Antibody variants against a cobra phospholipase A2

The starting design is an antibody Fv whose heavy chain (HC) and light chain (LC) both rest against acidic phospholipase A2 5 from Naja sagittifera.

Target sequence: NTYQFRNMIQCTVPSRSWWDFADYGCYCGCGSGTPVDDLDRCCQVHCNCYRQAGEISGCRPKFKTYTYECSGGTLTCKGDNNACAASSCDCDRLAAICFAGAPYNDNNYNIDLKARCN

Starting design: VH: QVQLVQSGAEVKKPGASVKVSCKAFGYRRSRYSTHWVRQAPGQGLEWVGWIELLEDEPNYAQKFQGRVTMTRDTSISTAYMELSRLRSDDTAVYYCARSTWFFSFFSIWGQGTMVTVSS VL: DIQMTQSPSSVSASVGDRVTIACRASESIGNEINWYQQRPGKAPQLLIYAADGYYSGVPSRFSGSGSGTDFTLTINSLQPEDFATYYCQQDYSEVHTFGGGTKLEIK

Here is the predicted structure of the unmutated complex.
Amino acid sequence: NTYQFRNMIQCTVPSRSWWDFADYGCYCGCGSGTPVDDLDRCCQVHCNCYRQAGEISGCRPKFKTYTYECSGGTLTCKGDNNACAASSCDCDRLAAICFAGAPYNDNNYNIDLKARCN
Amino acid sequence: QVQLVQSGAEVKKPGASVKVSCKAFGYRRSRYSTHWVRQAPGQGLEWVGWIELLEDEPNYAQKFQGRVTMTRDTSISTAYMELSRLRSDDTAVYYCARSTWFFSFFSIWGQGTMVTVSS
Amino acid sequence: DIQMTQSPSSVSASVGDRVTIACRASESIGNEINWYQQRPGKAPQLLIYAADGYYSGVPSRFSGSGSGTDFTLTINSLQPEDFATYYCQQDYSEVHTFGGGTKLEIK
């Protein structure tokens, strides 16, 4: 779920507040248009991952509680997740890892979606 | 920051319907989920339902299933809650509140809309 | 729907006192509980998110704790502006529920 996702981000990107990722580019809050940079592309992939996981019957990735561990710099989804939980966890895990590797540009936080995300 | 402005107070008779609007101002208009929370006079907060940013399907508290409809018009950054078959115990202040797409806590609230149901 | 049982329903206290408010969920919700303050005639305001996370601008005398089914909000050294009603709220499920509230009154 998204509280677990926040904790993953705090684990992989301890140098930044998780709020920095809550409204970034066109896709970090999901949306449309051309991603503005690599971080925004991480969010685009995450949004599409949630859409795909949501095709599982009764699966709401934003709300699905899964089991995971972040230890020694390694973020792992545990083996006791059902199909919905495993997919939801993997969406969040890959995004948190992606965030850690992407440059953060302050100018792309809280952009004008109407002007820039066509 | 997003500011939420709700429609004005309403007085309705039992059996009628009411539709309350909640307009967002600010450049983050399309990124927030909208929740509706009511508070009867002298009573606690009661969550009515929400329409989530990524989903077109709302979720309602079981108590309101079949009587409430929540919709949105993203072109004007406005969310709506319609409650039908009104009863006197629906008299309350109705708040809209927004959360980020990450989390469902209510960081920004509208001013509230008083709905009075009386014969 | 997940039931949130909040206690006490009211408490009388003096400026400088320490007050603890409890909230119990009908099933395990991890740490997915939020706390709100509502002053008379005003919309609620977020204080604590995710059991112990501070919302921007919240005084350090407020603290939250707990996990699973049992949670607390603690106010250390009460100030005059703290006399209000406090609500817990779970967002673990798609249907988000509030506790019944705790009214904090001046003694």
């Amino acid at each position: 779920n998204t509280y677990q996702f926040r904790n993953m981000i705090q684990c992989t990107v301890p140098s930044r507040s998780w709020w920095d990722f809550a409204d970034y580019g066109c896709y970090c809050g999901c949306g449309s248009g051309t991603p503005v940079d690599d971080l925004d592309r991480c969010c685009q992939v995450h949004c599409n991952c949630y859409r795909q996981a949501g095709e599982i019957s009764g699966c709401r990735p934003k709300f699905k509680t899964y089991t995971y561990e972040c230890s020694g710099g390694t973020l792992t989804c545990k083996g006791d997740n059902n199909a919905c939980a495993a997919s939801s966890c993997d969406c969040d895990r890959l995004a948190a890892i992606c965030f850690a590797g992407a440059p953060y540009n302050d100018n792309n936080y809280n952009i004008d979606l109407k002007a820039r995300c066509n | 920051q997003v500011q939420l402005v709700q429609s004005g107070a309403e007085v309705k008779k039992p059996g009628a319907s009411v539709k309350v609007s909640c307009k967002a101002f600010g450049y983050r208009r399309s990124r927030y989920s909208t929740h509706w929370v009511r508070q009867a006079p002298g009573q606690g907060l009661e969550w009515v339902g929400w329409i989530e940013l990524l989903e077109d399907e709302p979720n309602y508290a079981q108590k309101f299933q079949g009587r409430v409809t929540m919709t949105r018009d993203t072109s004007i950054s406005t969310a709506y809650m319609e409650l039908s078959r009104l009863r006197s115990d629906d008299t309350a202040v109705y708040y809209c509140a927004r959360s980020t797409w990450f989390f469902s806590f209510f960081s920004i609230w509208g001013q509230g809309t008083m709905v009075t149901v009386s014969s | 729907d997940i039931q949130m049982t909040q206690s006490p329903s009211s408490v009388s206290a003096s400026v400088g006192d320490r007050v603890t408010i409890a909230c119990r969920a009908s099933e395990s919700i991890g740490n997915e509980i939020n706390w709100y303050q509502q002053r008379p005639g005003k919309a609620p305001q977020l204080l604590i998110y995710a059991a112990d996370g501070y919302y921007s601008g919240v005084p350090s005398r407020f603290s939250g704790s707990g996990s699973g089914t049992d949670f607390t909000l603690t106010i250390n050294s009460l100030q005059p502006e703290d006399f209000a009603t406090y609500y817990c709220q779970q967002d673990y499920s798609e249907v988000h529920t509030f506790g019944g509230g705790t009214k904090l009154e001046i003694k």

All structures and outcomes here are computed, not measured, and come from assessing the interface of predicted complexes. Numbering is sequential along each chain, and residues without an HC or LC label belong to the target.

CDR-H3 supplies an aromatic core. HC Trp101 lies against Phe5, Ala22 and Gly29, HC Phe102 against Phe5 and Ile9, HC Phe103 against Tyr3, Arg6 and Trp18, and HC Phe105 against Trp18 and Trp19. The light chain gathers around Tyr3, while salt bridges reach Asp23, Arg60 and Lys62. Each variant is built on and compared with the best design so far, called the template.

The first variant is HC Arg31Asn, in CDR-H1, where the arginine only grazes Gly29 and Leu113. It comes out level in the prediction and is not kept. The asparagine hydrogen-bonds to the Gly29 backbone and touches Cys30, but HC Phe102 loses its backbone bond to Thr2, so gains and losses may cancel.

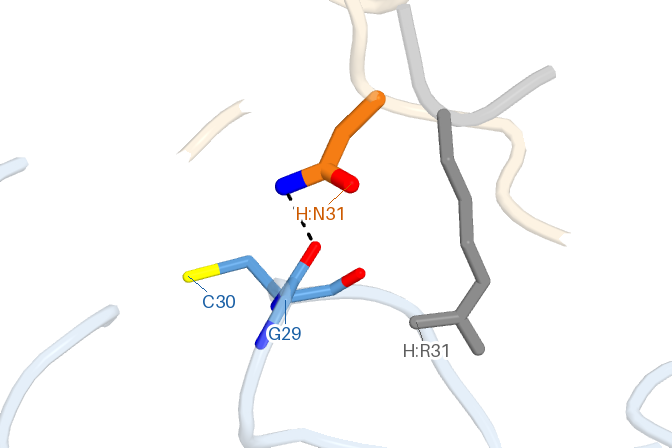
HC Arg31Asn beside Gly29 and Cys30, with the old side chain in gray overlaid on the new pose, the new side chain in orange and target residues in blue. Each close-up shows one of several predicted models, with close polar atoms joined by dashes; the text counts only contacts that most of the models share.

LC Glu32Gly removes a CDR-L1 side chain that hydrogen-bonds to Asn1 and leans on Tyr3. This variant is predicted to bind more tightly and becomes the template. Glycine hardly reaches Tyr3, and LC Tyr92 takes up a bond to Asn1. The glutamate may have cost more in crowding or burial of charge than its contacts repaid.

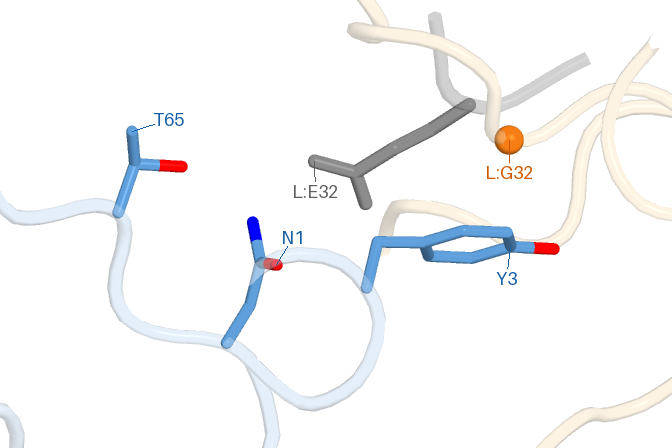
LC Glu32Gly with Asn1, Tyr3 and Thr65.

HC Arg31Asp is paired with LC Gly32Leu. In this template the arginine forms a salt bridge with Asp23 and bonds to the backbone of Gly25, Cys26 and Cys28, while the glycine skims Tyr3. The pair comes out slightly behind in the prediction. The aspartate touches only Cys30, and the leucine meets Asn1 and Tyr3. The pose shifts, and HC Arg29 bonds to the backbone of Tyr24 and Cys28, perhaps partly replacing the lost arginine.

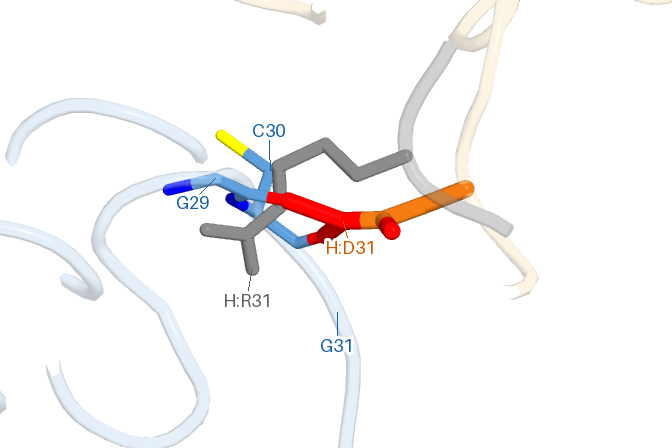
HC Arg31Asp near Gly29, Cys30 and Gly31, with the old binder overlaid on the new pose.

The next variant combines HC Glu52Tyr, LC Asn31Asp and LC Tyr92Phe. The CDR-H2 glutamate pairs with Lys62, the CDR-L1 asparagine brushes Tyr3 and Arg6, and the CDR-L3 tyrosine hydrogen-bonds to Asn1 and Thr65. The combination is predicted to bind far more tightly and becomes the template. HC Tyr52 bonds to the Gly29 backbone, LC Asp31 contacts Tyr3 and forms a salt bridge with Arg6, and LC Phe92 rests against Asn1 and Tyr3. The new charge pair is a plausible contributor, but no mutation can be credited separately.

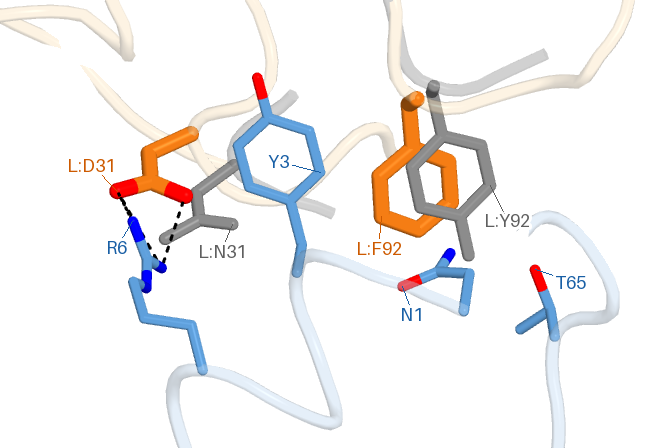
LC Tyr92Phe and LC Asn31Asp with Asn1, Tyr3, Arg6 and Thr65.

LC Gly32Leu is now made alone, at the glycine that skims Tyr3. It comes out far behind in the prediction. Leucine contacts Tyr3, but HC Phe103 and LC Asp91 both lose their hold on that ring. A bulky residue here seems to displace better partners. The milder result with this leucine earlier came in a different sequence and a shifted pose.

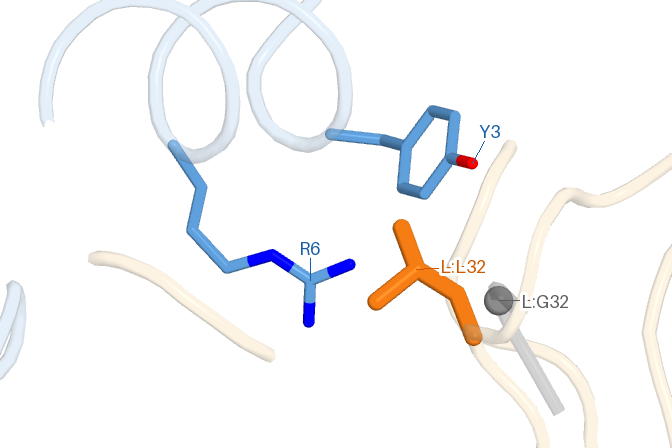
LC Gly32Leu beside Tyr3 and Arg6.

HC Ser30Thr and HC Phe105Pro replace a serine at the fringe of Asp23 and Asn110 and a ring lying against Trp19. The variant is predicted to bind much more weakly. Threonine grazes Leu113 and proline still meets Trp19, but hydrogen bonds from HC Arg31 to Cys30, HC Tyr52 to Gly29 and HC Trp101 to Lys62 disappear. Proline restricts the backbone and may distort CDR-H3, although this pair does not isolate it.

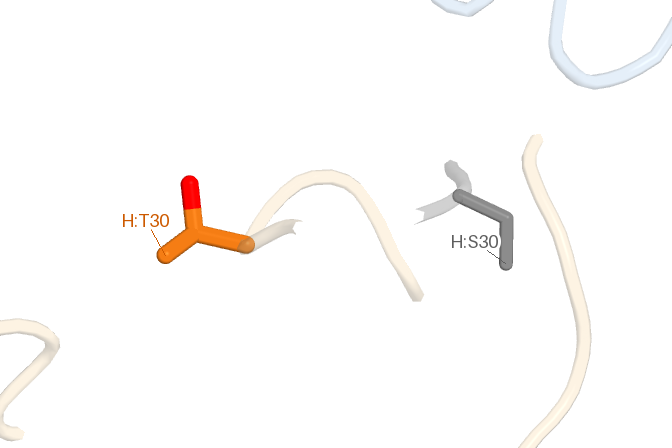
HC Ser30Thr, with the old binder overlaid on the new pose and no target residue near enough to draw.

HC Phe103Leu, LC Asp91Leu and LC Phe92Tyr all alter neighbors of Tyr3. The HC ring also touches Thr2, Arg6 and Trp18, the aspartate hydrogen-bonds to Tyr3, and the LC ring also meets Asn1. Together they come out far behind in the prediction. Both leucines contact Tyr3, and the tyrosine bonds to Asn1 and Gln4, but the aspartate's hydrogen bond is gone. Losing this polar partner is one likely cause.

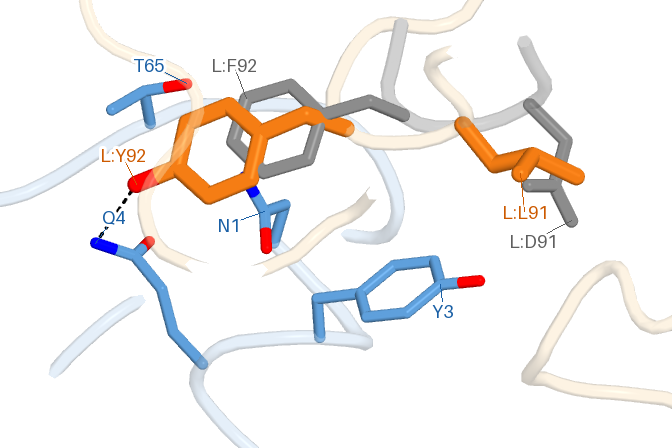
LC Phe92Tyr and LC Asp91Leu with Asn1, Tyr3, Gln4 and Thr65.

LC Asp91Met changes only the CDR-L3 aspartate bonded to Tyr3. It is predicted to bind far more weakly. Methionine scarcely reaches the tyrosine, and HC Phe102 and HC Phe103 lose contact with Thr2. This suggests that Tyr3 needs a short hydrogen-bond acceptor here, a role that neither methionine nor leucine fills.

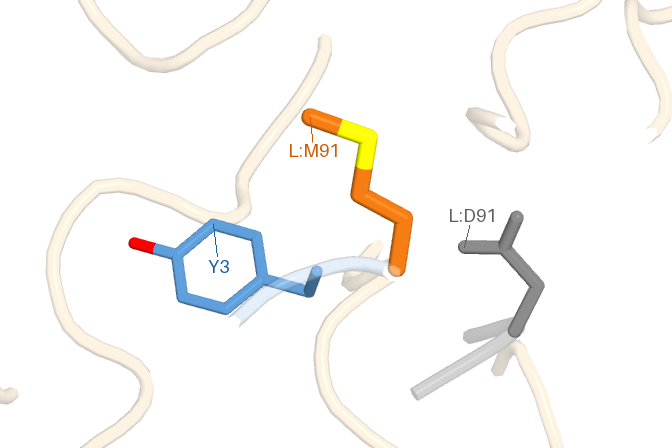
LC Asp91Met beside Tyr3.

Another variant carries HC Arg29Tyr, HC Trp101Gln and LC Ala50Tyr. The arginine lightly touches Asn110, and the CDR-L2 alanine brushes Tyr3 and Arg6. The tryptophan covers Ala22 and Gly29, bonding to the Ala22 backbone and, through its own backbone, to Lys62. The variant comes out behind in the prediction. HC Tyr29 finds no lasting partner, the glutamine keeps Gly29 and Lys62 but loses Ala22, and LC Tyr50 reaches Tyr3, Trp18 and Trp19. HC Arg31 and HC Tyr52 lose bonds to the target backbone, which may explain the decline without identifying the mutation responsible.

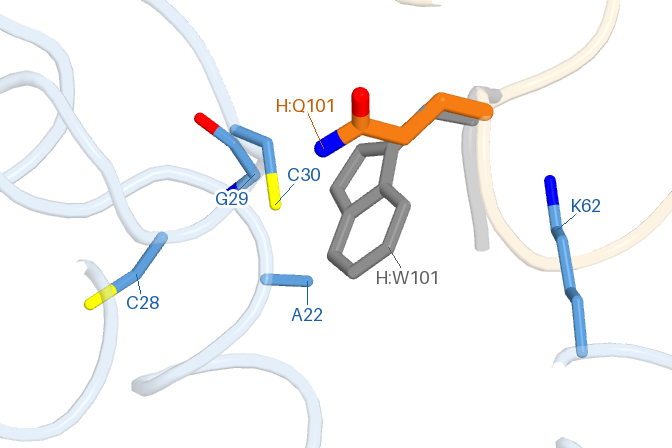
HC Trp101Gln with Ala22, Cys28, Gly29, Cys30 and Lys62.

HC Ser30Thr returns with LC Glu94Asp. The serine sits near Asp23 and Asn110, and the CDR-L3 glutamate touches Phe63 and pairs with Arg60. Predicted binding is about unchanged, and the template stays. Threonine again grazes Leu113, and the shorter acid preserves the glutamate's contacts. The apparent tolerance of threonine points toward proline as the problem in the earlier pair.

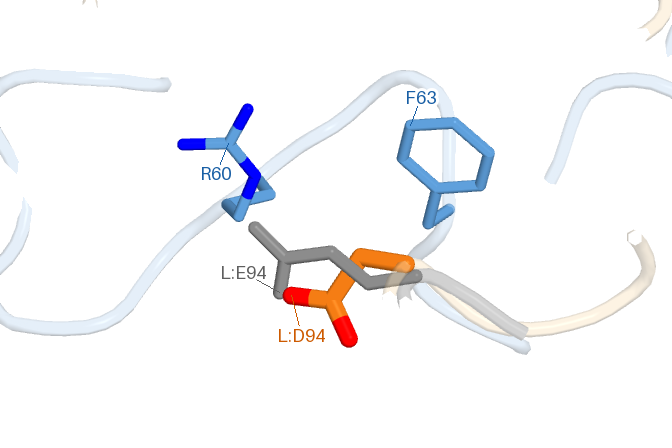
LC Glu94Asp with Arg60 and Phe63.

HC Ser30Gln lengthens the same peripheral serine, while HC Phe102Tyr and HC Phe103Tyr add hydroxyls to rings that together contact Thr2, Tyr3, Phe5, Arg6 and Trp18. The variant comes out even in the prediction and is not adopted. Glutamine bonds to the backbone of Ile111 and Leu113, HC Tyr102 keeps the old contacts, and HC Tyr103 bonds to Arg6. Losses elsewhere, including the salt bridge from LC Glu94 to Arg60, may offset these additions.

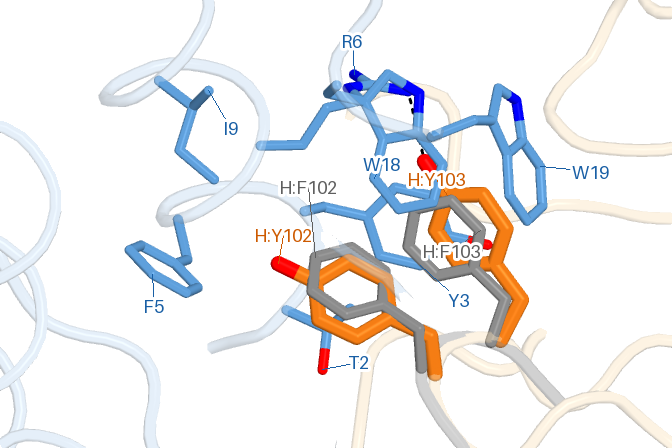
HC Phe103Tyr and HC Phe102Tyr among Thr2, Tyr3, Phe5, Arg6, Trp18 and Trp19.

LC Asp31Leu and LC Gly32Leu replace the acid paired with Arg6 and the glycine beside Tyr3. Much weaker binding is predicted. Both leucines touch Tyr3, but the salt bridge is lost, as are the Tyr3 contact of HC Phe103 and the hydrogen bond from LC Asp91. This resembles LC Gly32Leu alone, so the separate cost of removing the acid is unclear.

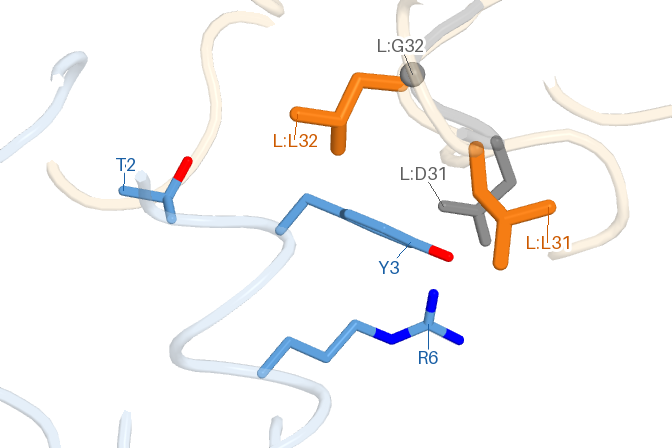
LC Asp31Leu and LC Gly32Leu with Thr2, Tyr3 and Arg6.

HC Trp50Leu, HC Phe102Trp and LC Ile33Asn are made together. The old CDR-H2 tryptophan rests on Phe63, the phenylalanine meets Thr2, Phe5 and Trp18, and the isoleucine just reaches Tyr3. The prediction is about level, leaving the template in place. HC Trp102 extends to Gly29 and His46 and bonds to the Ala22 backbone, whereas the other new residues make no stable contact. The larger ring may compensate for what they give up.

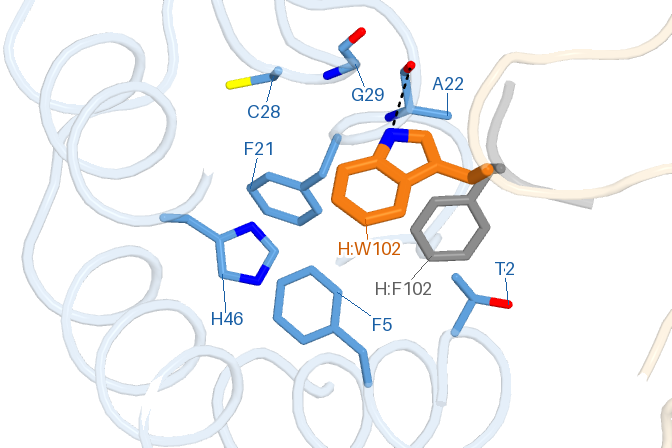
HC Phe102Trp among Thr2, Phe5, Ala22, Gly29 and His46.

HC Trp101Gln, on its own, replaces the ring lying over Ala22 and Gly29. It is predicted to bind about as tightly as the template and is not kept. Glutamine bonds to the Gly29 backbone and retains the backbone bond to Lys62, so a polar side chain can apparently serve here. The earlier decline with this mutation therefore probably involved the accompanying tyrosines.

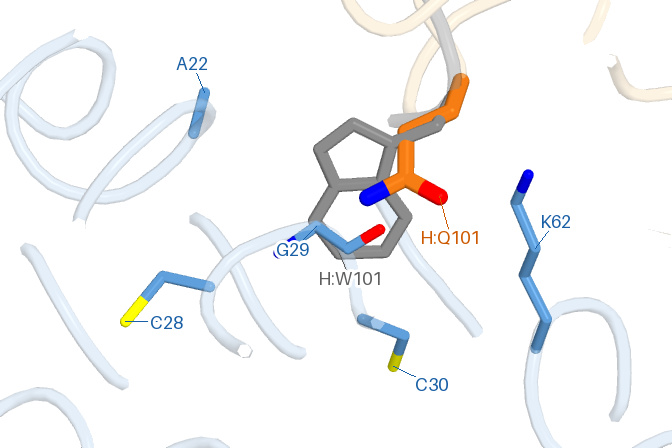
HC Trp101Gln beside Ala22, Gly29 and Lys62.

HC Phe103Leu is next paired with LC Ala50Ile. The ring contacts Thr2, Tyr3, Arg6 and Trp18, while the alanine only brushes Tyr3 and Arg6. The pair comes out slightly ahead in the prediction and becomes the template. Leucine keeps Thr2, Tyr3 and Trp18, and isoleucine also settles against Trp18. Better hydrophobic cover of that indole may account for the small gain, though neither mutation is tested alone.

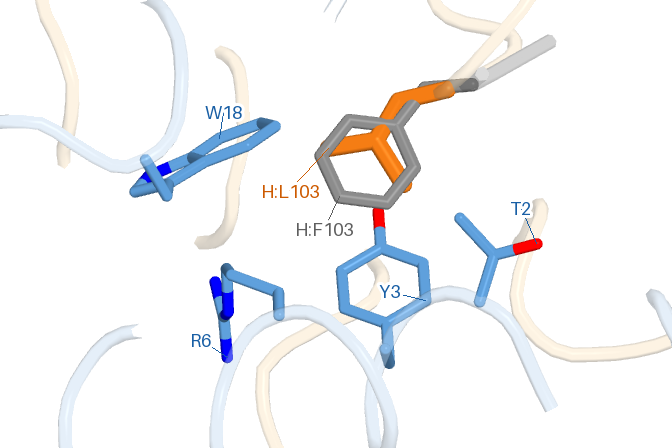
HC Phe103Leu with Thr2, Tyr3, Arg6 and Trp18.

HC Arg29Phe replaces a CDR-H1 arginine in faint contact with Tyr109 and Asn110. The variant is predicted to bind more weakly. Phenylalanine has no consistent partner, HC Ser30 loses Leu113, and HC Arg31 loses its bond to Cys26. As with tyrosine at this position, an aromatic ring may unsettle the neighboring loop residues.

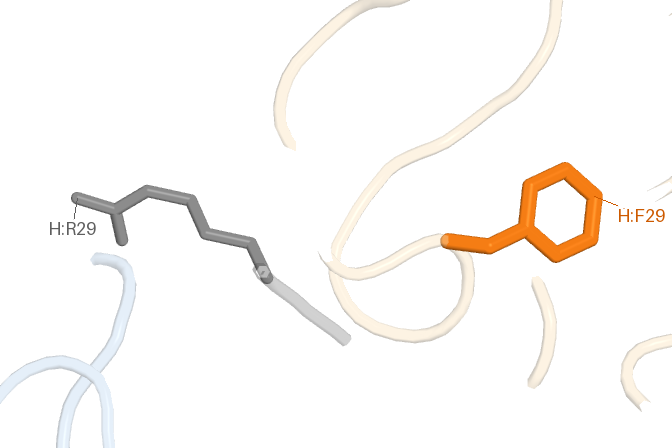
HC Arg29Phe, with the old binder overlaid on the new pose and no target residue within drawing distance.

HC Leu103Phe and LC Ile50Ala reverse the recent mutations beside Trp18, and HC Phe105Pro replaces the ring on Trp19. The variant comes out behind in the prediction. Proline touches Trp18 and Trp19, alanine grazes Arg6, and the restored phenylalanine now reaches Asn1 and Phe63. The bonds from HC Tyr52 to Gly29 and HC Trp101 to Lys62 vanish again, along with the Arg6 salt bridge. This fits a loop rearranged by proline, although the reversions may contribute.

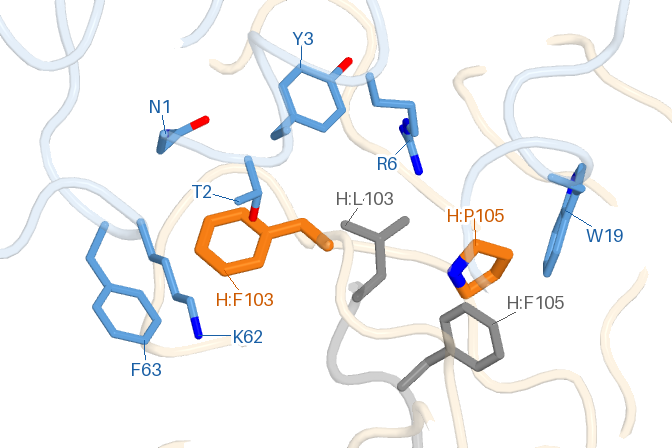
HC Leu103Phe and HC Phe105Pro with Asn1, Tyr3, Arg6, Trp19 and Phe63.

The best design overall carries HC Glu52Tyr, HC Phe103Leu, LC Asn31Asp, LC Glu32Gly, LC Ala50Ile and LC Tyr92Phe. It is predicted to bind far more tightly than the starting design, and its interface is modelled with confidence.

Final design: VH: QVQLVQSGAEVKKPGASVKVSCKAFGYRRSRYSTHWVRQAPGQGLEWVGWIYLLEDEPNYAQKFQGRVTMTRDTSISTAYMELSRLRSDDTAVYYCARSTWFLSFFSIWGQGTMVTVSS VL: DIQMTQSPSSVSASVGDRVTIACRASESIGDGINWYQQRPGKAPQLLIYIADGYYSGVPSRFSGSGSGTDFTLTINSLQPEDFATYYCQQDFSEVHTFGGGTKLEIK

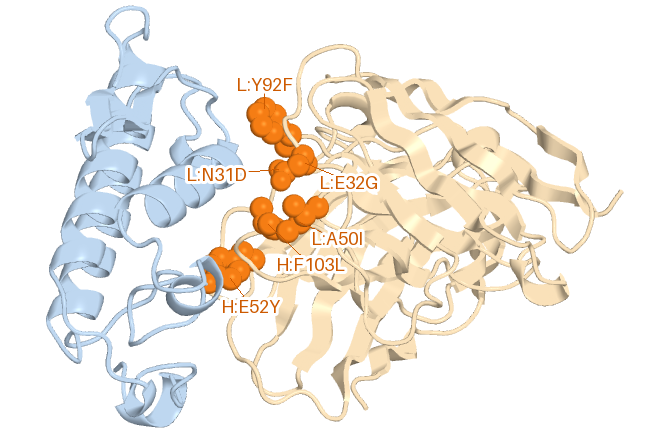
The final complex, with the target in pale blue, the binder in pale orange and side chains that differ from the start as orange spheres.

Against this target, the predictions favor a close fit around Tyr3, with aspartate at LC 91 to hydrogen-bond to it and glycine at LC 32 to leave room. As a group, they favor an acid at LC 31 facing Arg6, phenylalanine at LC 92 beside Asn1 and Tyr3, and tyrosine at HC 52 reaching the Gly29 backbone. Hydrophobic side chains at HC 102, HC 103, HC 105 and LC 50 cover the helical surface around Phe5, Trp18 and Trp19. HC Arg31 holds the loop from Asp23 to Cys30, while HC 101 accepts tryptophan or glutamine, and either acid at LC 94 can pair with Arg60. The predictions argue against bulk at LC 32 and hydrophobic replacements at LC 91, and probably against proline at HC 105 and aromatic rings at HC 29. A new contact is worth judging by what it displaces as well as by what it adds.